Antibody Fv variants against a DUF2945 domain-containing protein

Target, a DUF2945 domain-containing protein from Pseudomonadota: MPAHKFAVGQAVQFSPDRHQDGLRGTRYKIVRLLPEADNAPQYRVKSQTDGHERVVREDQLARG

Starting Fv, with VH and VL each numbered sequentially: VH: QVQLVQSGAEVKKPGASVKVSCKASGYTFTDYIMHWVRQAPGQGLEWMGRITPISGGAKYAPRLQDRVTMTRDTSTSTVYMELSSLRSEDTAVYYCARWLTDGDDNTDYWGQGTTVTVSS VL: DVVMTQSPLSLPVTLGQPASISCKSSQSLQDSFGNNFLNWFQQRPGQSPRRLIYEASNRDSGVPDRFSGSGSGTDFTLKISRVEAEDVGVYYCMQSLLTPDTFGQGTRLEIK

In silico complex, binder last:
């Protein structure tokens, strides 16, 4: 099983799928590691801009 | 050792395009955002945009977004910045940079810079 | 876009004396966790930029402790407690909270 690349508290940039391209802020922090879906690790993340939370796939995240 | 090595200097005429490469080594290329920053002679730094290498998605400075394209090739760990419809005011040193605020090494890495000269 | 305004733009300093550079943003740089996403960069003559400070007050690895950053929200300061000859260069603040990232105009530090 693939390990989670990112840890709780880590800052990441979210690159959404094309249909979600209206986001103003892309900086998030990892708040929880989630079980993988479709062999992709998932995360609950919190926006650094406005505090909303969402679930994202690992392949949508990068550091920086 | 993290390194960012850029392509060599270019001389272009107005109206042409330029494509600058930045080859990354010493880290997992797809884990980190790459930024492009330019600096005209005697002037300050201007952020041009960033690319997320895992997806290839890019965000550009609004002033440049109609003329700039950023791409990457994950097989060679290389990012590209292409600027079209060149003007004399595009004469600058162009940098790729990776910066990080948490993790193993709280520091930044910059390419050596690529001078692009646009002249008639 | 967030506008970043530095002052002064030119800063002549006597060796061994302190220096202080102000940076003001047109919007708050405080994130939803209370951290301020203001960075300070140094560019020595003929070199690529180098980051000194991230999140307003944290020094990057290898940055001398005579450099310190402070401030929150919209008002930030970089201080050099005792200027050395190697500190000559241009200093930029940059915000990294909101896209597009934006730099201040730069402050040229010179030894008088």

All structures and binding outcomes here are computed, not measured.

1. VH Asp102Ser on the target: probable impairment. In the starting design, our first parent, this CDR-H3 aspartate forms a salt bridge with target Arg63 and hydrogen-bonds to the backbone of target Ala11. The variant cannot be placed reliably, plausibly because a short, neutral serine cannot do both jobs.

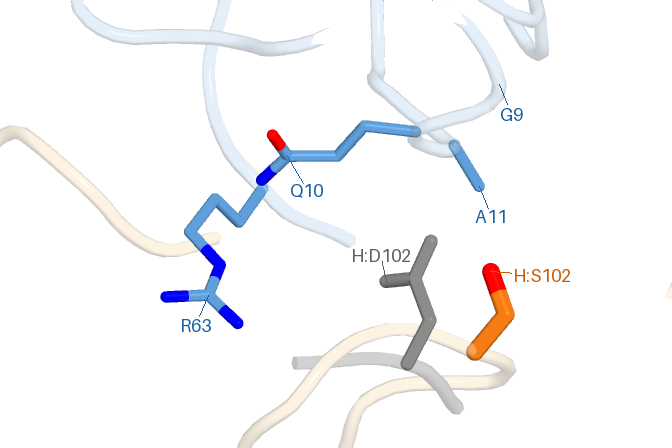
VH Asp102Ser, with the old side chain gray, the new one orange, and target Gly9, Gln10, Ala11 and Arg63 blue. The close-ups each come from a single predicted structure, whose polar contacts are dashed; the description keeps to bonds found in a majority of the models.

2. Put simply, VL Ser32Gly is predicted to make this binder stick less tightly. The CDR-L1 serine hydrogen-bonds to the backbone of target Ser47 and Gln48 and rests against the latter. With glycine, no dependable binding mode emerges. Losing the hydroxyl and loosening the loop could both contribute.

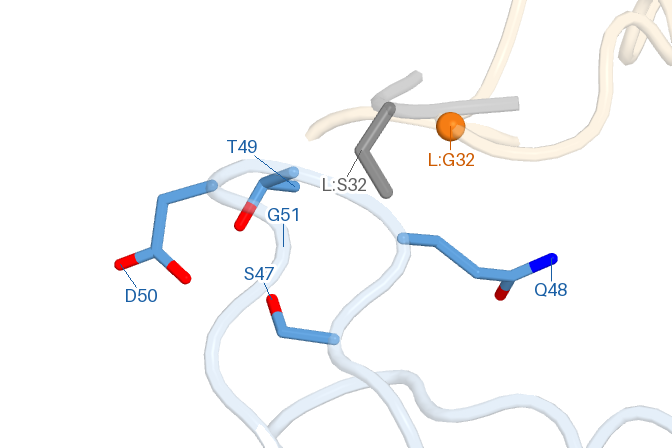
VL Ser32Gly beside target residues Ser47 through Gly51.

3. Under VH Trp99Glu, the interface is expected to weaken. This CDR-H3 tryptophan only grazes target Gly64, so direct contacts do not explain the loss, and the variant's placement is uncertain. Perhaps the large ring supports the loop's shape.

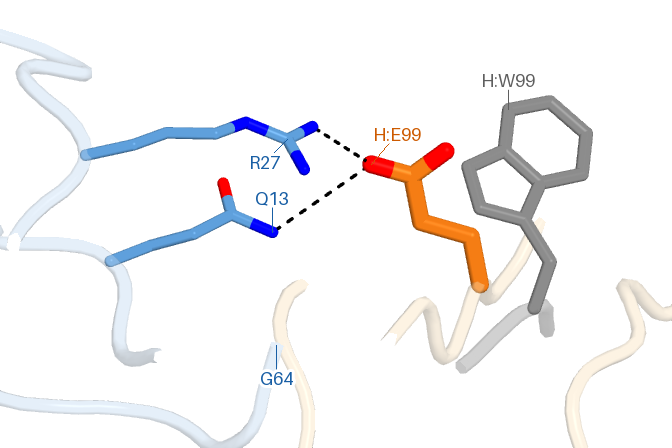
VH Trp99Glu with target Gln13, Arg27 and Gly64.

4. VL Ser96Gly on the target: a large predicted improvement. Both residues at this CDR-L3 position make only marginal contact with target Arg27, which leaves the gain unexplained. Glycine may allow a backbone conformation that seats the loop better. This variant becomes the parent.

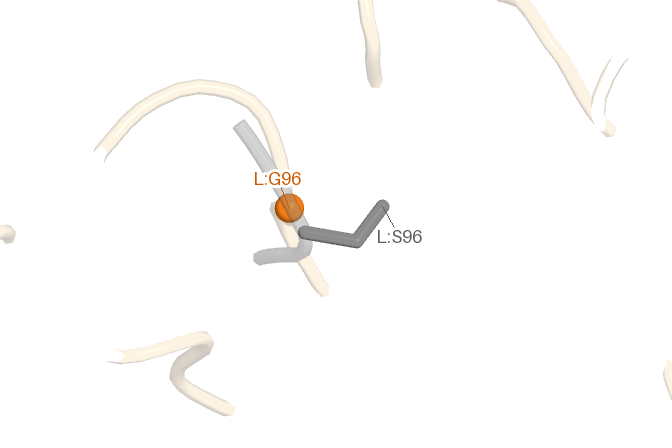
VL Ser96Gly, with no target residue near enough to draw.

5. VH Asp31Gly is predicted to make the binder stick far less tightly. In CDR-H1, the aspartate pairs with target Lys5 while its backbone hydrogen-bonds to that of target Arg63. The variant has no trustworthy pose. Removing the side chain altogether may cost both contact and the rigidity that aligns the backbone bond.

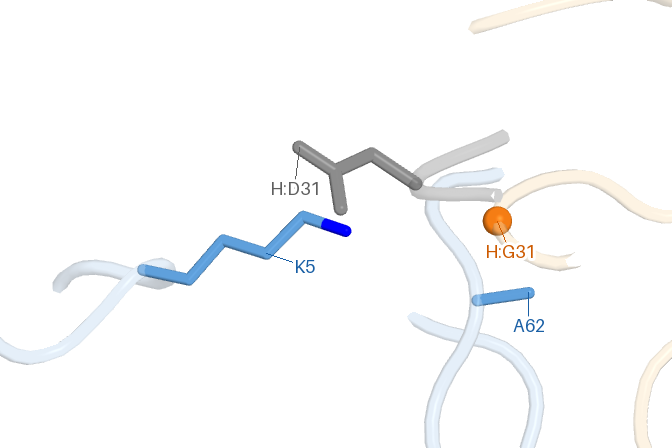
VH Asp31Gly near target Lys5 and Ala62.

6. Under VH Ala58Ser, the modelled interface is neither stronger nor weaker. Either residue at this CDR-H2 position just brushes target Gln20, so the added hydroxyl apparently finds nothing useful to do. The parent stays.

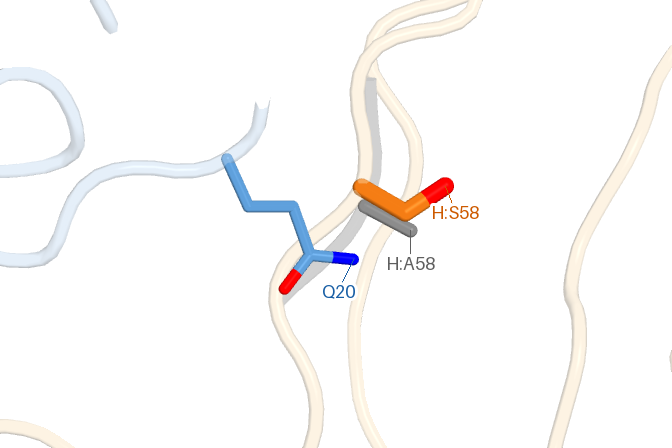
VH Ala58Ser next to target Gln20.

7. VH Gly57Val on the target: probably a wash. Valine turns a glancing CDR-H2 contact with target Ser15 into proper packing, and VH His35 gains a hydrogen bond to the backbone of target Gly64. These additions bring no clear benefit, and the replacement is not kept.

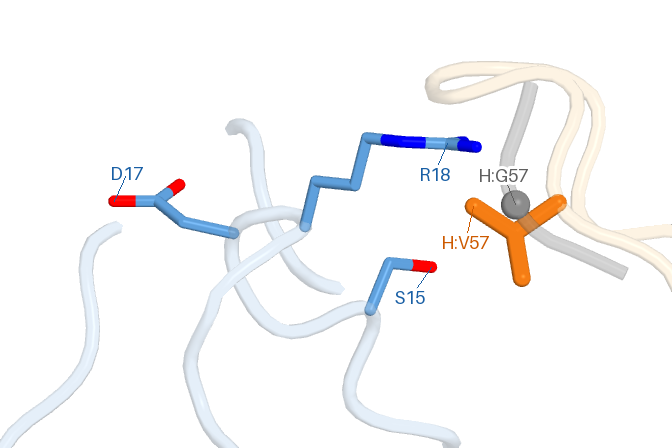
VH Gly57Val with target Ser15, Asp17 and Arg18.

8. Put simply, VL Leu97His gives a much looser predicted grip. The parent's CDR-L3 leucine lies against target Gln48 and Thr49, whereas the variant cannot be positioned with confidence. A rigid, polar ring seems a poor substitute for that aliphatic surface.

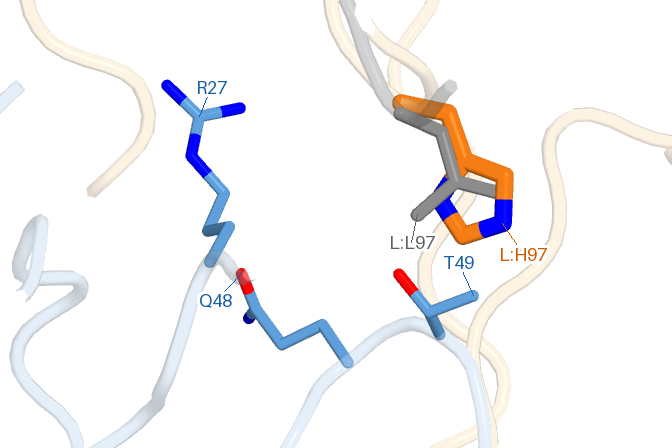
VL Leu97His with target Arg27, Gln48 and Thr49.

9. Under VL Phe37Ile, the interface is expected to strengthen. The CDR-L1 phenylalanine sits against target Arg27 in the parent, while isoleucine only skims target Gln48. Elsewhere, VH Thr101 gains hydrogen bonding to the backbone of target Gly64, VH Arg50 switches its bond from target Thr26 to the Gly25 backbone, and the VL Ser32 side chain loses its bond to the target Gln48 backbone. The smaller residue may let the Fv settle differently. This becomes the parent, with VL Ser96Gly retained.

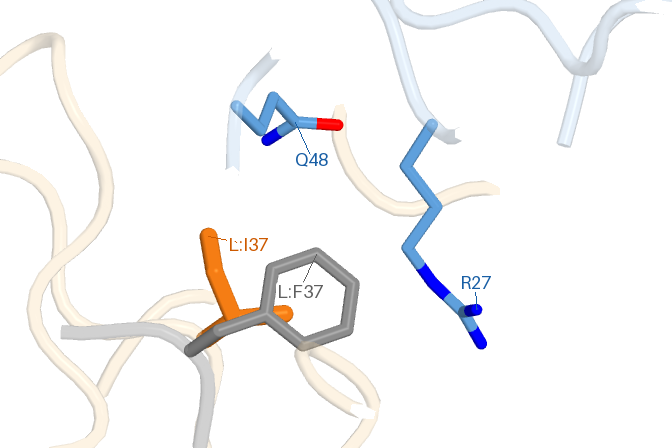
VL Phe37Ile near target Arg27 and Gln48.

10. VL Ser32Lys on the target: probable severe impairment. The parent's serine still hydrogen-bonds to the main chain of target Ser47 and Gln48, and the lysine variant yields no reliable complex. Such a close approach likely leaves little room for a long, charged side chain.

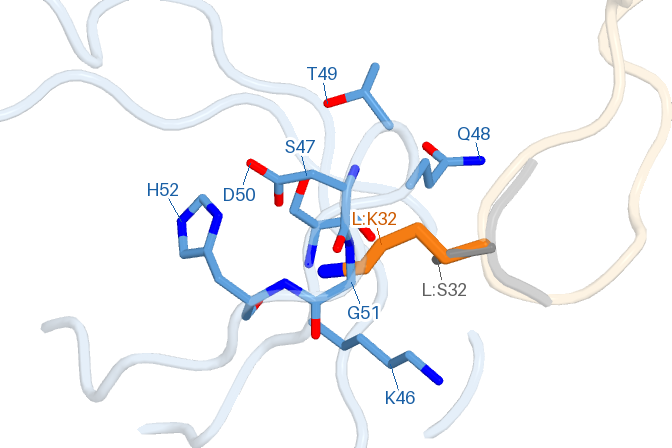
VL Ser32Lys laid onto the parent's pose, with target Lys46 through His52.

11. VL Leu97Lys is predicted to make the binder hold on far less tightly. Packing against target Gln48 and Thr49 gives way to a backbone hydrogen bond with target Arg27. VL Ser32 regains its bond to target Gln48, but VL Thr99 loses one to target Arg27, and VH Asp102 comes away from target Gln10. Together with histidine, this suggests that leucine's nonpolar packing matters. A positive charge near target Arg27 may add to the cost.

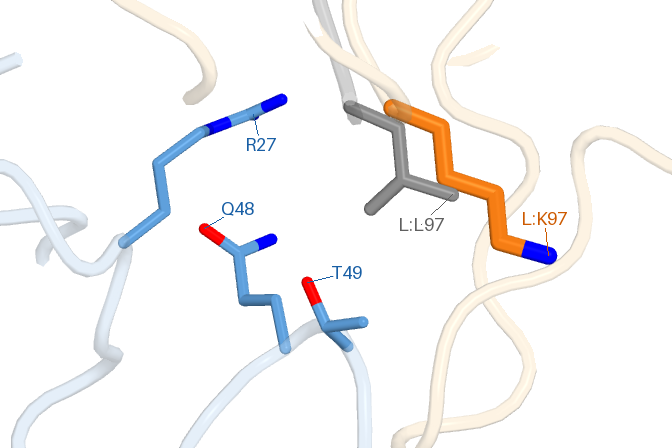
VL Leu97Lys beside target Arg27, Gln48 and Thr49.

12. Under VH Asp31Leu, computed binding stays about level. Leucine trades the salt bridge for packing against target Lys5 and Phe6 and keeps the backbone bond to target Arg63. VH Arg50 returns from target Gly25 to Thr26, and VH Asp102 loses its packing with target Gln10. Read alongside glycine, this implies the charge is dispensable if a side chain still fills the site. The parent keeps aspartate.

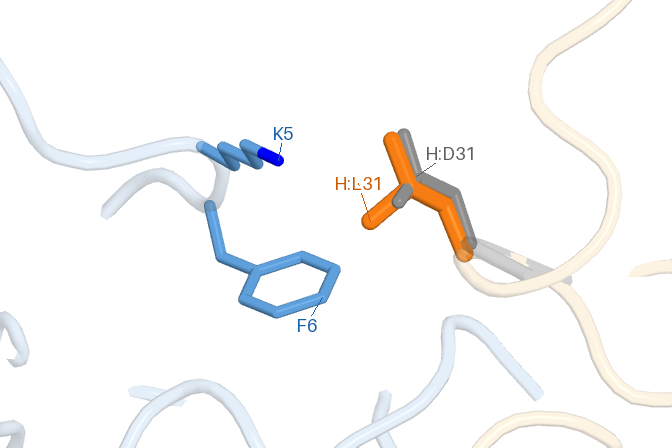
VH Asp31Leu with target Lys5 and Phe6.

13. VL Ser32Thr on the target: a probable wash. Threonine preserves serine's hydrogen bonds, adds one to the target Gln48 backbone, and extends the packing across target Thr49, Asp50 and Gly51. VL Asp31 also gains a salt bridge with target Lys29. Given the glycine and lysine results, a small hydroxyl side chain appears to be what counts. Serine stays.

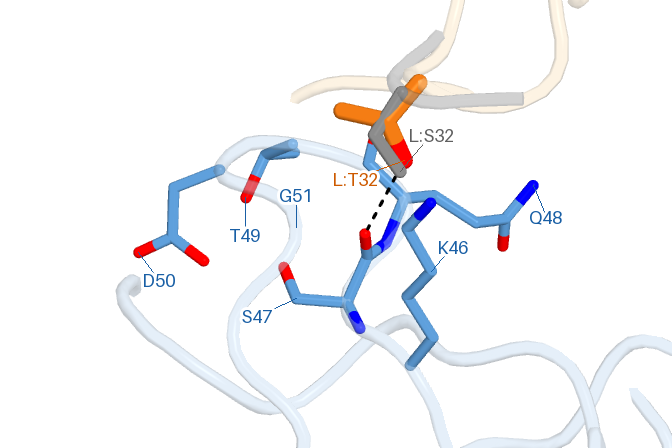
VL Ser32Thr alongside target Lys46 through Gly51.

14. Put simply, VH Thr101Leu is expected to leave the binder sticking much as before. This CDR-H3 position keeps its main-chain bond to target Gly64, while packing on that residue replaces the hydroxyl's hydrogen bond. VH Asp102 no longer rests on target Gln10. The exchange seems roughly even and is not carried forward.

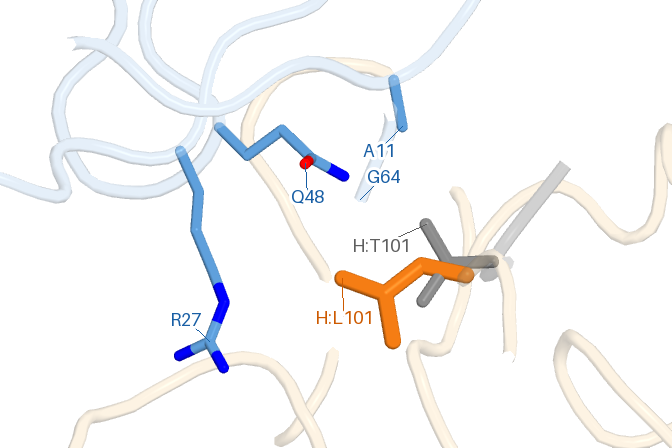
VH Thr101Leu with target Ala11, Arg27, Gln48 and Gly64.

15. Under VL Phe33Met, the predicted interface becomes much weaker. The CDR-L1 ring covers target Lys29, Val31, Lys46 and Gln48, but methionine reaches only the lysines. Also lost are the packing of VH Ile33 on target Arg63 and VH Asp102 on target Gln10, and the VL Thr99 bond to target Arg27. A broad aromatic face probably spans the valine and the lysines' hydrocarbon stems better than a thin, flexible chain.

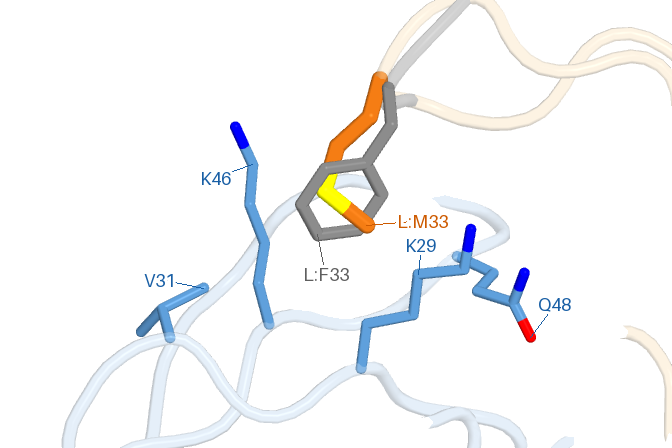
VL Phe33Met among target Lys29, Val31, Lys46 and Gln48.

16. VL Asp31Asn on the target: a large predicted impairment. This CDR-L1 aspartate hydrogen-bonds to target Gln48 and packs against it, while the variant finds no convincing pose. Asparagine is similar in size and can also hydrogen-bond, so the charge may be what matters, perhaps because target Lys29 is nearby.

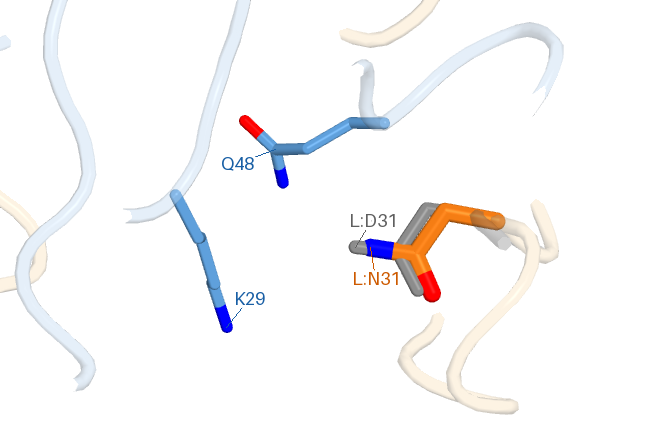
VL Asp31Asn laid onto the parent's pose, with target Lys29 and Gln48.

17. VH Tyr32Trp is predicted to loosen the binder's hold. Either CDR-H1 ring lies against target Arg63, and VH Ile33 gains contact with target Ala62. However, hydrogen bonding disappears between VH Thr101 and target Gly64, and between VL Thr99 and target Arg27. The bulkier ring may nudge the other loops out of register.

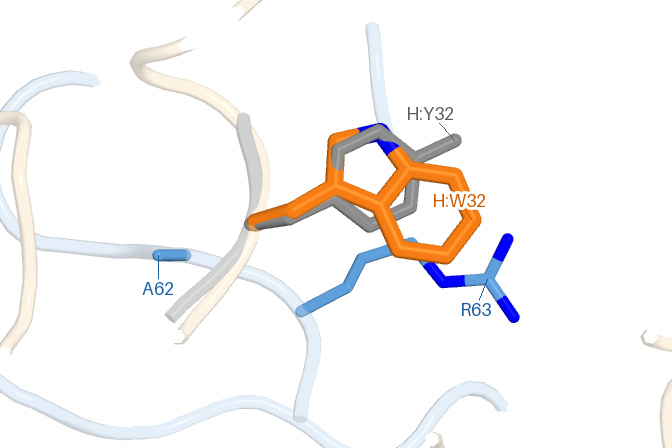
VH Tyr32Trp beside target Ala62 and Arg63.

18. Under VH Leu100Val, the modelled interface is about as strong as before. Valine maintains this CDR-H3 position's packing on target Arg63 and adds target Gly64, while the VH Ala58 backbone gains a hydrogen bond to target Arg24. Either aliphatic residue seems adequate, and the parent is unchanged.

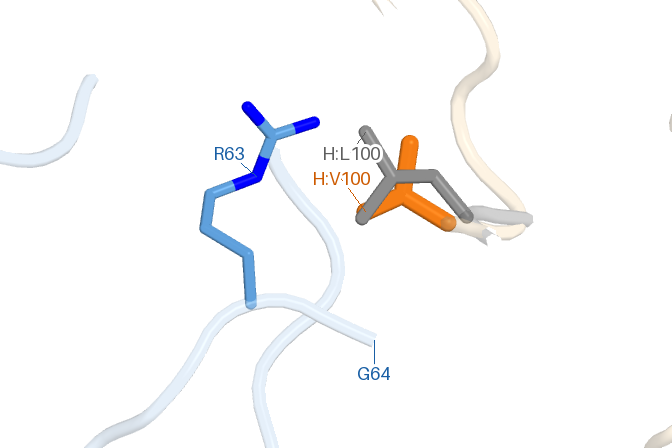
VH Leu100Val with target Arg63 and Gly64.

The best design overall is VL Ser96Gly + VL Phe37Ile: VH: QVQLVQSGAEVKKPGASVKVSCKASGYTFTDYIMHWVRQAPGQGLEWMGRITPISGGAKYAPRLQDRVTMTRDTSTSTVYMELSSLRSEDTAVYYCARWLTDGDDNTDYWGQGTTVTVSS VL: DVVMTQSPLSLPVTLGQPASISCKSSQSLQDSFGNNILNWFQQRPGQSPRRLIYEASNRDSGVPDRFSGSGSGTDFTLKISRVEAEDVGVYYCMQGLLTPDTFGQGTRLEIK

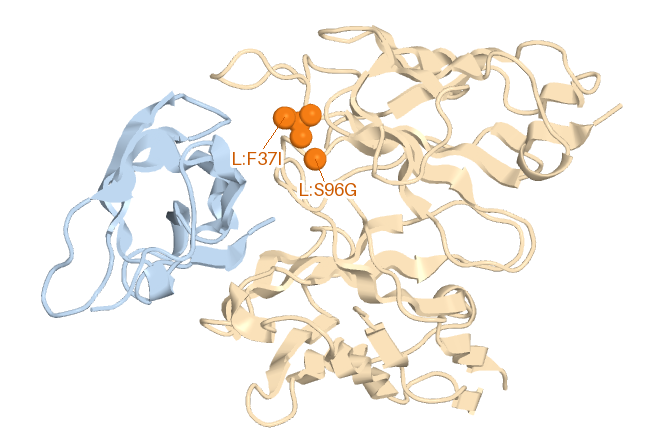
The final complex, with the target pale blue, the binder pale orange, and the replacements VL Ser96Gly + VL Phe37Ile as orange spheres.

This design is predicted to bind far better than the start, with moderate confidence in its modelled interface. Around target Lys29 and Gln48, the predictions favor an acidic VL Asp31, serine or threonine at VL 32, an aromatic VL Phe33 and an aliphatic VL Leu97. Near target Arg27, they favor isoleucine at VL 37 and glycine at VL 96. In the final model, that arginine hydrogen-bonds with the VL Gly96 backbone and VL Thr99 and forms a salt bridge with VL Asp101.

Around target Arg63, the predictions favor an acidic VH Asp102, tyrosine at VH 32, aspartate or leucine at VH 31, and leucine or valine at VH 100, with VH Trp99 retained. They argue against glycine at VH 31 or VL 32, lysine at VL 32 or VL 97, histidine at VL 97, methionine at VL 33, tryptophan at VH 32, and neutralizing VL Asp31 or VH Asp102. Extra contacts alone, as at VH 57, need not improve predicted binding.